Client: The target is a putative zinc-finger domain-containing protein from Burkholderiaceae, possibly just one domain of it: MPLGNCKDVTRLLSDALDRALTVNERLRVRVHLPACSGCRQYRKQIALLREAARVAAGHGPDGAEEAD

The starting design is an antibody Fv: VH: QVQLVQSGAEVKKPGASVKVSCKGSGYTFAKYYLHWVRQAPGQRLEWIGEILAEPGYIKYNQKFKGRVTLTVDISASTAYMELSSLRSEDTAVYYCARDTDDVFYPSIDIWGQGTLVTVSS VL: DVVMTQSPLSLPVTPGEPASISCRSSQSLGDGDPNPDLNWYLQKPGQSPQLLIYGASNRFSGVPDRFSGSGSGTDFTLKISRVEAEDVGVYYCMQELLYPYTFGQGTKVEIK

How does it sit on the target?

Consultant: The structures and effects described here are all computed from predicted interfaces, with nothing measured. Numbering runs sequentially along each chain, without an antibody convention.

Heavy-chain Phe104, in CDR-H3, nestles among target Leu13, Ala16, Arg43, Ile46, Ala47 and Arg50, with heavy-chain Val103 alongside. The other heavy-chain loops cover target Val23, Leu27 and Val31. Salt bridges join target Arg30 to heavy-chain Glu50 and Asp99 and light-chain Glu96, target Arg50 to heavy-chain Asp102, and target Arg43 to light-chain Asp37.

Client: What does light-chain S61N do?

Consultant: Predicted affinity is essentially unchanged. Neither serine nor asparagine keeps a contact with the target from this CDR-L2 position. The start remains the working design, meaning the best so far, on which each variant is built and judged.

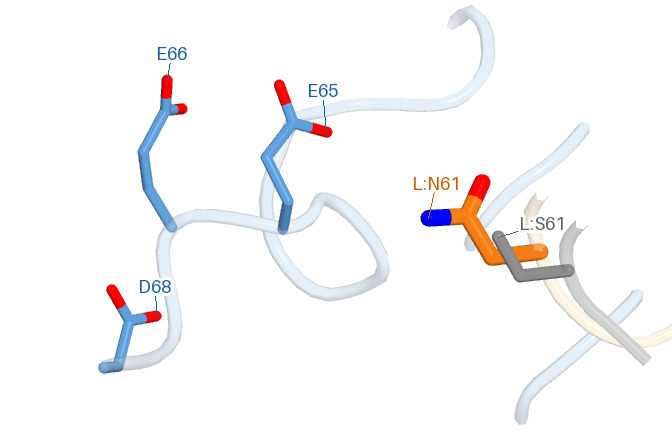
Light-chain S61N is shown with target Glu65, Glu66 and Asp68, the old side chain in gray, the new in orange and target residues in blue. Throughout, dashed lines are the polar contacts of just the one model drawn; the text follows the consensus of the predictions, so the two can differ.

Client: And heavy-chain D101T?

Consultant: Predicted affinity holds level. In CDR-H3, threonine rests against target Arg26 as aspartate does, and light-chain Tyr101 picks up contact with target Arg30. The negative charge seems dispensable here, but the substitution is not kept.

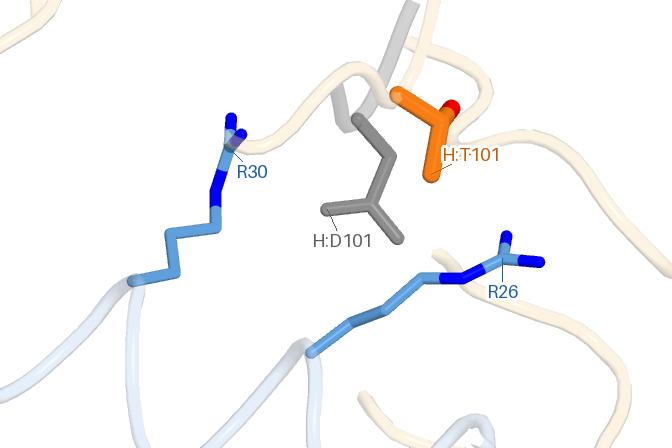
Heavy-chain D101T is shown with target Arg26 and Arg30.

Client: What about light-chain S61Y?

Consultant: There is no real change in predicted affinity. Even the much larger tyrosine finds no lasting contact with the target, so serine stays.

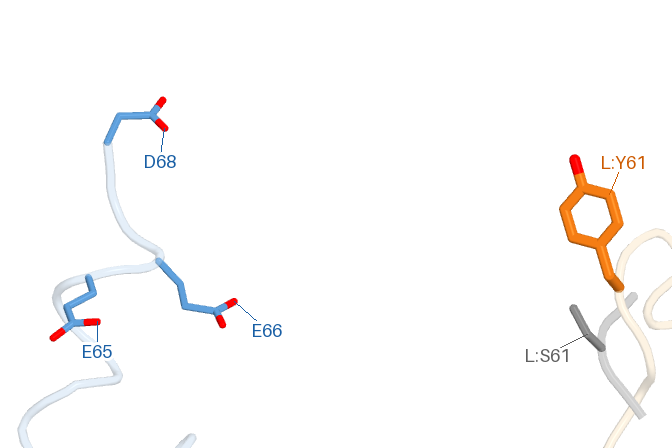
Light-chain S61Y appears with target Glu65, Glu66 and Asp68.

Client: How does heavy-chain E50L fare?

Consultant: Predicted affinity stays about the same. This CDR-H2 position trades its salt bridge with target Arg30 for a glancing contact, and heavy-chain Asp102 loses its bridge to target Arg50. New packing between heavy-chain Leu52 and target Leu27 may compensate. The working design keeps glutamate.

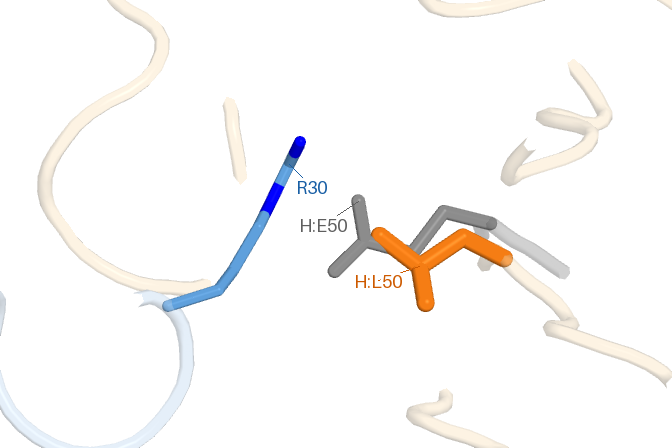
Heavy-chain E50L is shown with target Arg30.

Client: Suppose light-chain P34N and Y99W go in together?

Consultant: Predicted affinity rises, and both join the working design. In CDR-L1, proline lies against target Lys44, whereas asparagine hydrogen-bonds to the backbone of target Gln41. Neighboring light-chain Asn35 gains a backbone hydrogen bond to target Arg43. In CDR-L3, tyrosine only grazes target Arg30, while tryptophan settles against target Val31. A freer loop and a broader nonpolar ring could each help, but their effects cannot be separated.

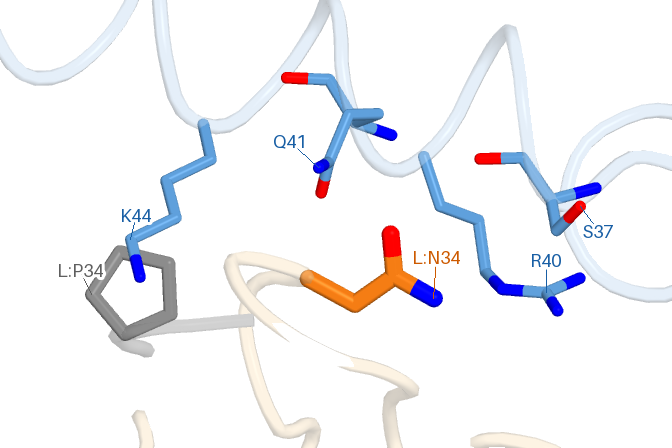
Light-chain P34N is shown with target Ser37, Arg40, Gln41 and Lys44, the old binder overlaid on the new pose.

Client: From there, what does light-chain N35H do?

Consultant: It leaves predicted affinity about where it is. Asparagine's backbone hydrogen bond to target Arg43 and packing against target Lys44 give way to faint histidine contacts with both and with target Ala47. The contacts don't explain why this costs so little. Asparagine stays.

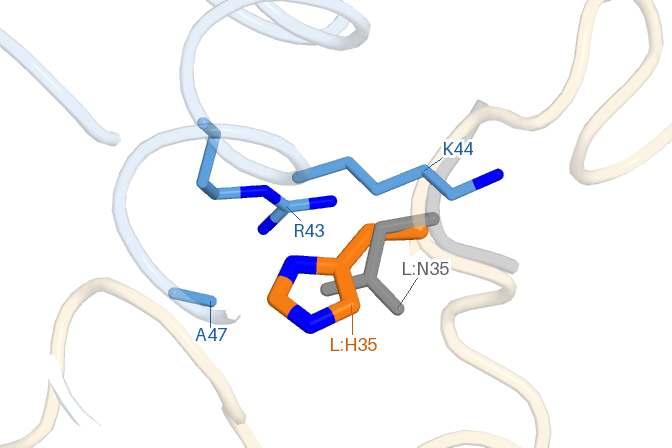
Light-chain N35H appears with target Arg43, Lys44 and Ala47.

Client: What happens with heavy-chain F104L?

Consultant: Predicted affinity holds steady. Leucine retains target Arg43, Ile46, Ala47 and Arg50 but no longer reaches Leu13 or Ala16, and heavy-chain Val103 loses its backbone hydrogen bond to target Arg43. A smaller hydrophobic side chain apparently suffices, though the working design keeps phenylalanine.

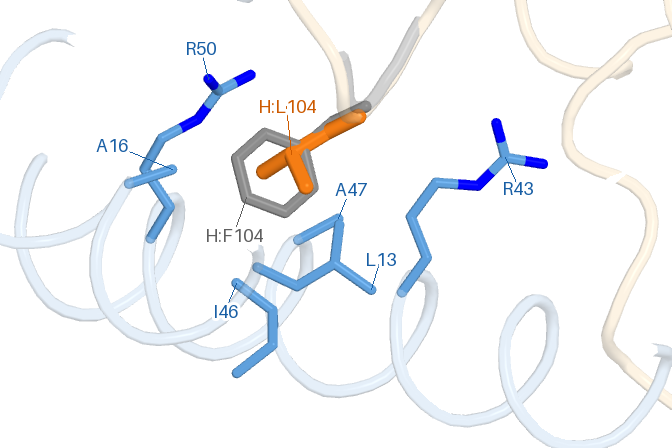
Heavy-chain F104L is shown with target Leu13, Ala16, Arg43, Ile46, Ala47 and Arg50.

Client: And heavy-chain L52V with Y105D?

Consultant: Predicted affinity falls, so neither is kept. In CDR-H2, leucine covers target Val23 and Leu27, while the shorter valine merely brushes Val23. In CDR-H3, tyrosine's contact with target Ala47 gives way to an aspartate salt bridge with target Arg50.

Elsewhere, heavy-chain Asp101 gains a bridge to target Arg26 and heavy-chain Val103 meets target Leu13, but light-chain Asn35 lets go of target Arg43 and Lys44. The new charge pairs apparently fail to repay the lost packing, and either substitution could be responsible.

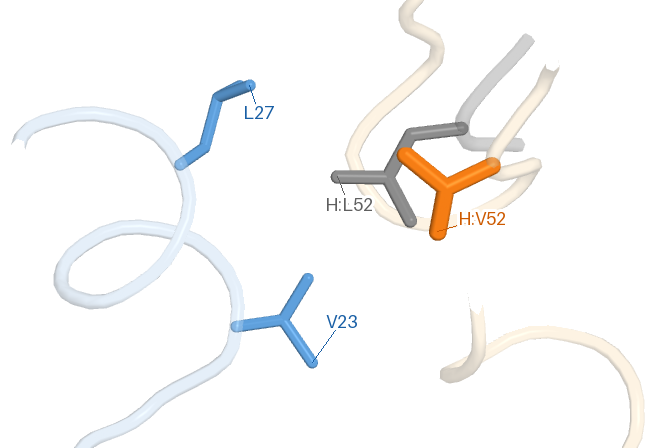
Heavy-chain L52V appears with target Val23 and Leu27.

Client: What comes of heavy-chain D99W?

Consultant: This variant lowers predicted affinity. Tryptophan in CDR-H3 lies against target Arg30 but cannot replace aspartate's salt bridge, and light-chain Glu96 loses its own bridge to that arginine. The bulky, uncharged ring probably disrupts the acidic cluster around it. Aspartate stays.

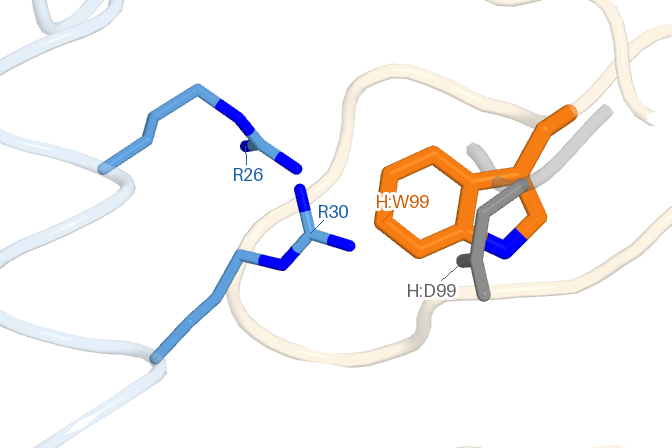
Heavy-chain D99W is shown with target Arg26 and Arg30.

Client: How about heavy-chain P55A?

Consultant: Predicted affinity rises, and alanine enters the working design. Proline in CDR-H2 presses against target Asn24 and Leu27, while alanine only skims those and target Val23. Heavy-chain Glu54 gains contact with target Val23, and heavy-chain Tyr57 loses target Val31. Removing proline's backbone constraint may let the loop settle more comfortably, although the contacts alone don't account for the gain.

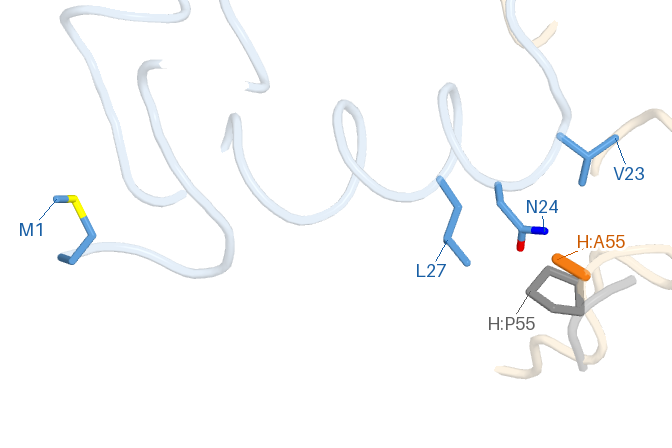
Heavy-chain P55A appears with target Met1, Val23, Asn24 and Leu27.

Client: What does light-chain L98F change?

Consultant: Predicted affinity hardly moves. Either side chain rests on target Pro34 from CDR-L3, and heavy-chain Tyr57 regains target Val31. The aromatic ring seems to offer nothing extra, so leucine stays.

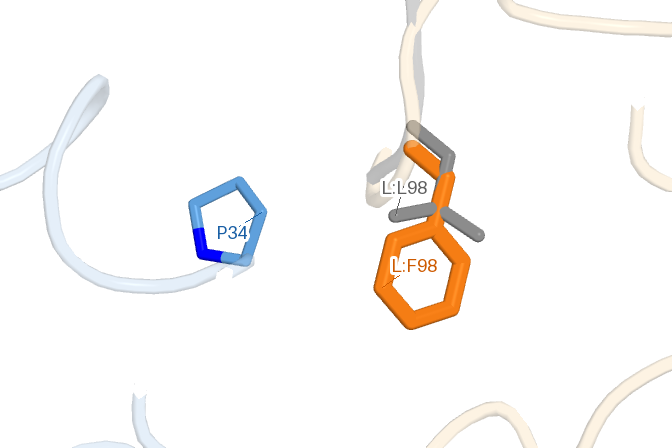
Light-chain L98F is shown with target Pro34.

Client: And heavy-chain H35Q?

Consultant: The variant matches the working design in predicted affinity and is set aside. Histidine and glutamine both sit at the fringe of target Arg30 from CDR-H1. Heavy-chain Tyr57 again recovers target Val31, without evident benefit.

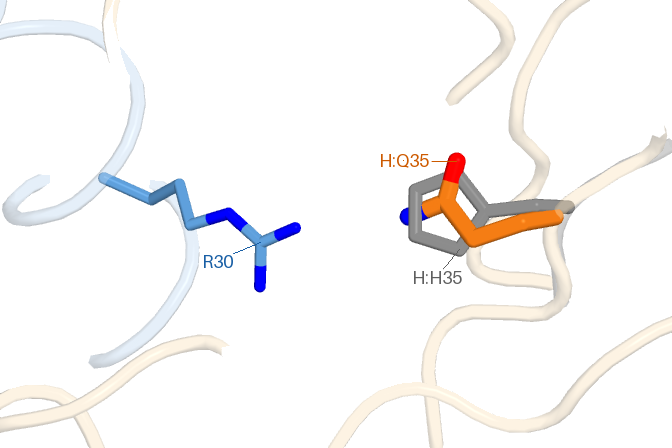
Heavy-chain H35Q appears with target Arg30.

Client: What about light-chain L97I?

Consultant: Predicted affinity is much the same. Isoleucine in CDR-L3 keeps target Arg40 and exchanges target Pro34 for Leu33, while heavy-chain Tyr57 meets target Val31. This looks like an even trade of nonpolar contacts, and leucine is retained.

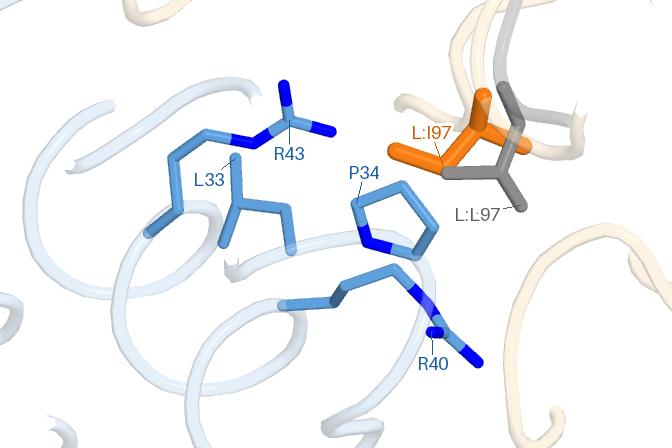
Light-chain L97I is shown with target Leu33, Pro34, Arg40 and Arg43.

Client: How does heavy-chain F104W fare?

Consultant: Predicted affinity falls. Tryptophan keeps most of phenylalanine's partners but touches target Leu17 in place of Leu13, and heavy-chain Val103 loses target Val29. Since leucine is tolerated here, the likely trouble is a ring too large to sit the same way. Phenylalanine stays.

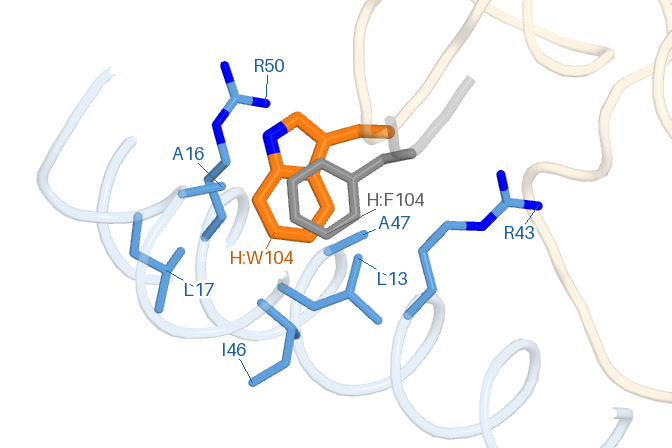
Heavy-chain F104W appears with target Leu13, Ala16, Leu17, Arg43, Ile46, Ala47 and Arg50.

Client: And heavy-chain E54M together with F104Q?

Consultant: Predicted affinity falls sharply, and both are dropped. Methionine in CDR-H2 contacts target Val23 just as glutamate does. Glutamine, however, keeps only target Arg43 among phenylalanine's partners. The binder shifts on the target, and heavy-chain Asp102 loses its bridge to target Arg50. A polar amide in a largely nonpolar pocket is a plausible cause, but neither substitution is seen alone.

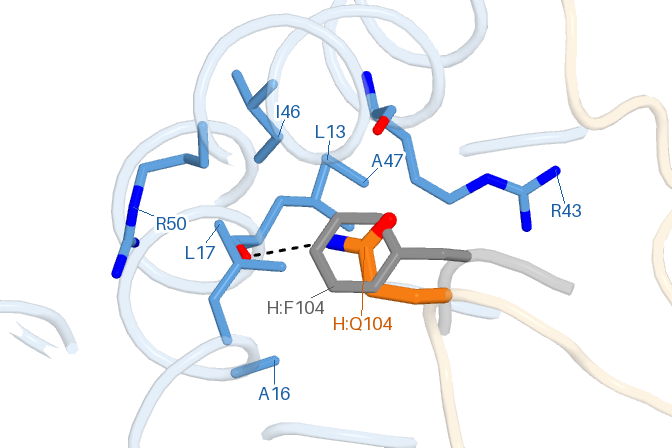
Heavy-chain F104Q is shown with target Leu13, Ala16, Leu17, Arg43, Ile46, Ala47 and Arg50.

Client: What of heavy-chain Y33N with F104I?

Consultant: Together they leave predicted affinity about level. In CDR-H1, tyrosine leans on target Leu27 and Arg30, while asparagine scarcely reaches Arg30. Heavy-chain Leu52 takes up contact with target Leu27, perhaps compensating. Isoleucine gives up target Leu13 and Ala16 but holds Arg43, Ile46, Ala47 and Arg50, adding a backbone hydrogen bond to Arg43. That fits a pocket that accepts medium-sized hydrophobic groups. Neither substitution is carried forward.

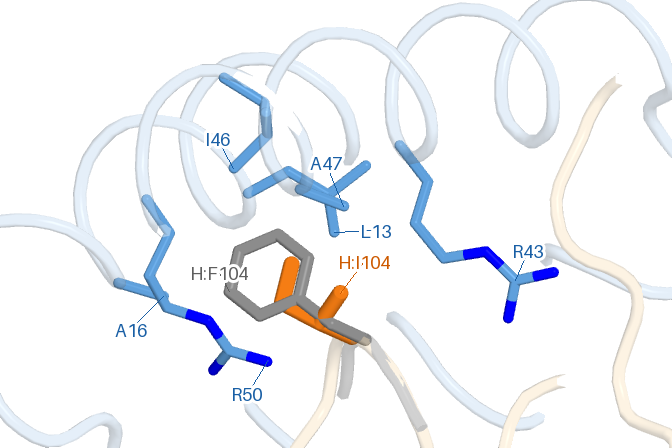
Heavy-chain F104I appears with target Leu13, Ala16, Arg43, Ile46, Ala47 and Arg50.

Client: What does heavy-chain D109P do?

Consultant: It raises predicted affinity and joins the working design. Neither residue at this CDR-H3 position makes a persistent target contact. Elsewhere, heavy-chain Leu52 and Tyr57 gain target Leu27 and Val31, respectively, while heavy-chain Glu50 loses its bridge to target Arg30 and heavy-chain Val103 loses target Val29. The benefit is presumably indirect, perhaps from proline shaping the base of the loop.

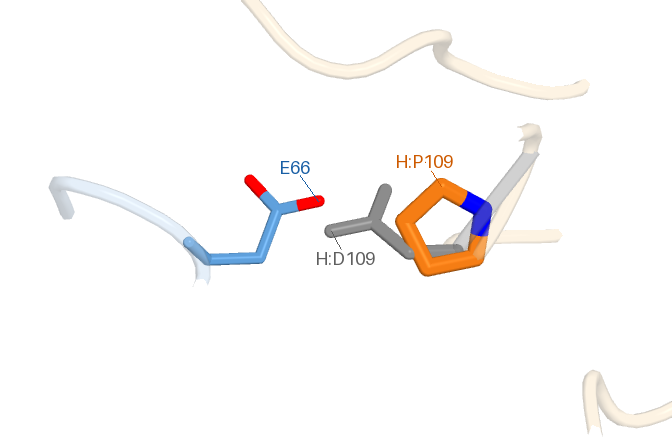
Heavy-chain D109P is shown with target Glu66.

Client: Which design comes out best overall?

Consultant: The one carrying light-chain P34N and Y99W with heavy-chain P55A and D109P, whose predicted affinity is far above that of the start. Its sequence is: VH: QVQLVQSGAEVKKPGASVKVSCKGSGYTFAKYYLHWVRQAPGQRLEWIGEILAEAGYIKYNQKFKGRVTLTVDISASTAYMELSSLRSEDTAVYYCARDTDDVFYPSIPIWGQGTLVTVSS VL: DVVMTQSPLSLPVTPGEPASISCRSSQSLGDGDNNPDLNWYLQKPGQSPQLLIYGASNRFSGVPDRFSGSGSGTDFTLKISRVEAEDVGVYYCMQELLWPYTFGQGTKVEIK

Its interface is modelled with confidence. Light-chain Asp33, Asn34 and Asn35 gather around target Lys44, and light-chain Trp99 covers target Val31 and Pro34. The target's tail also takes part: its Asp68 forms a salt bridge with heavy-chain Arg98, and its Ala64 meets light-chain Tyr54.

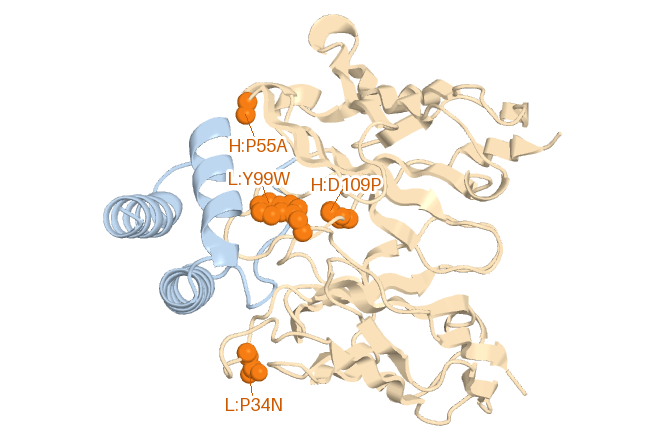
The whole final complex shows the target in pale blue and the binder in pale orange, with side chains that differ from the start as orange spheres.

Client: So what does this target want from a binder?

Consultant: The predictions favor a hydrophobic anchor at heavy-chain 104, where phenylalanine or leucine serves, as does isoleucine in its paired variant. They favor nonpolar cover over target Val23, Leu27 and Val31, supplied by heavy-chain Leu52 and Tyr57 and light-chain Trp99. Acidic side chains face the target's arginines, notably heavy-chain Asp99 and light-chain Glu96 at target Arg30, while the charges at heavy-chain 50 and 101 appear optional. Loop shape seems to matter too, with alanine preferred at heavy-chain 55, proline at heavy-chain 109, and light-chain Asn34 in combination with Trp99.

The predictions argue against tryptophan at heavy-chain 99 or 104, against heavy-chain L52V with Y105D, and most strongly against heavy-chain E54M with F104Q, the pair that makes the anchor polar.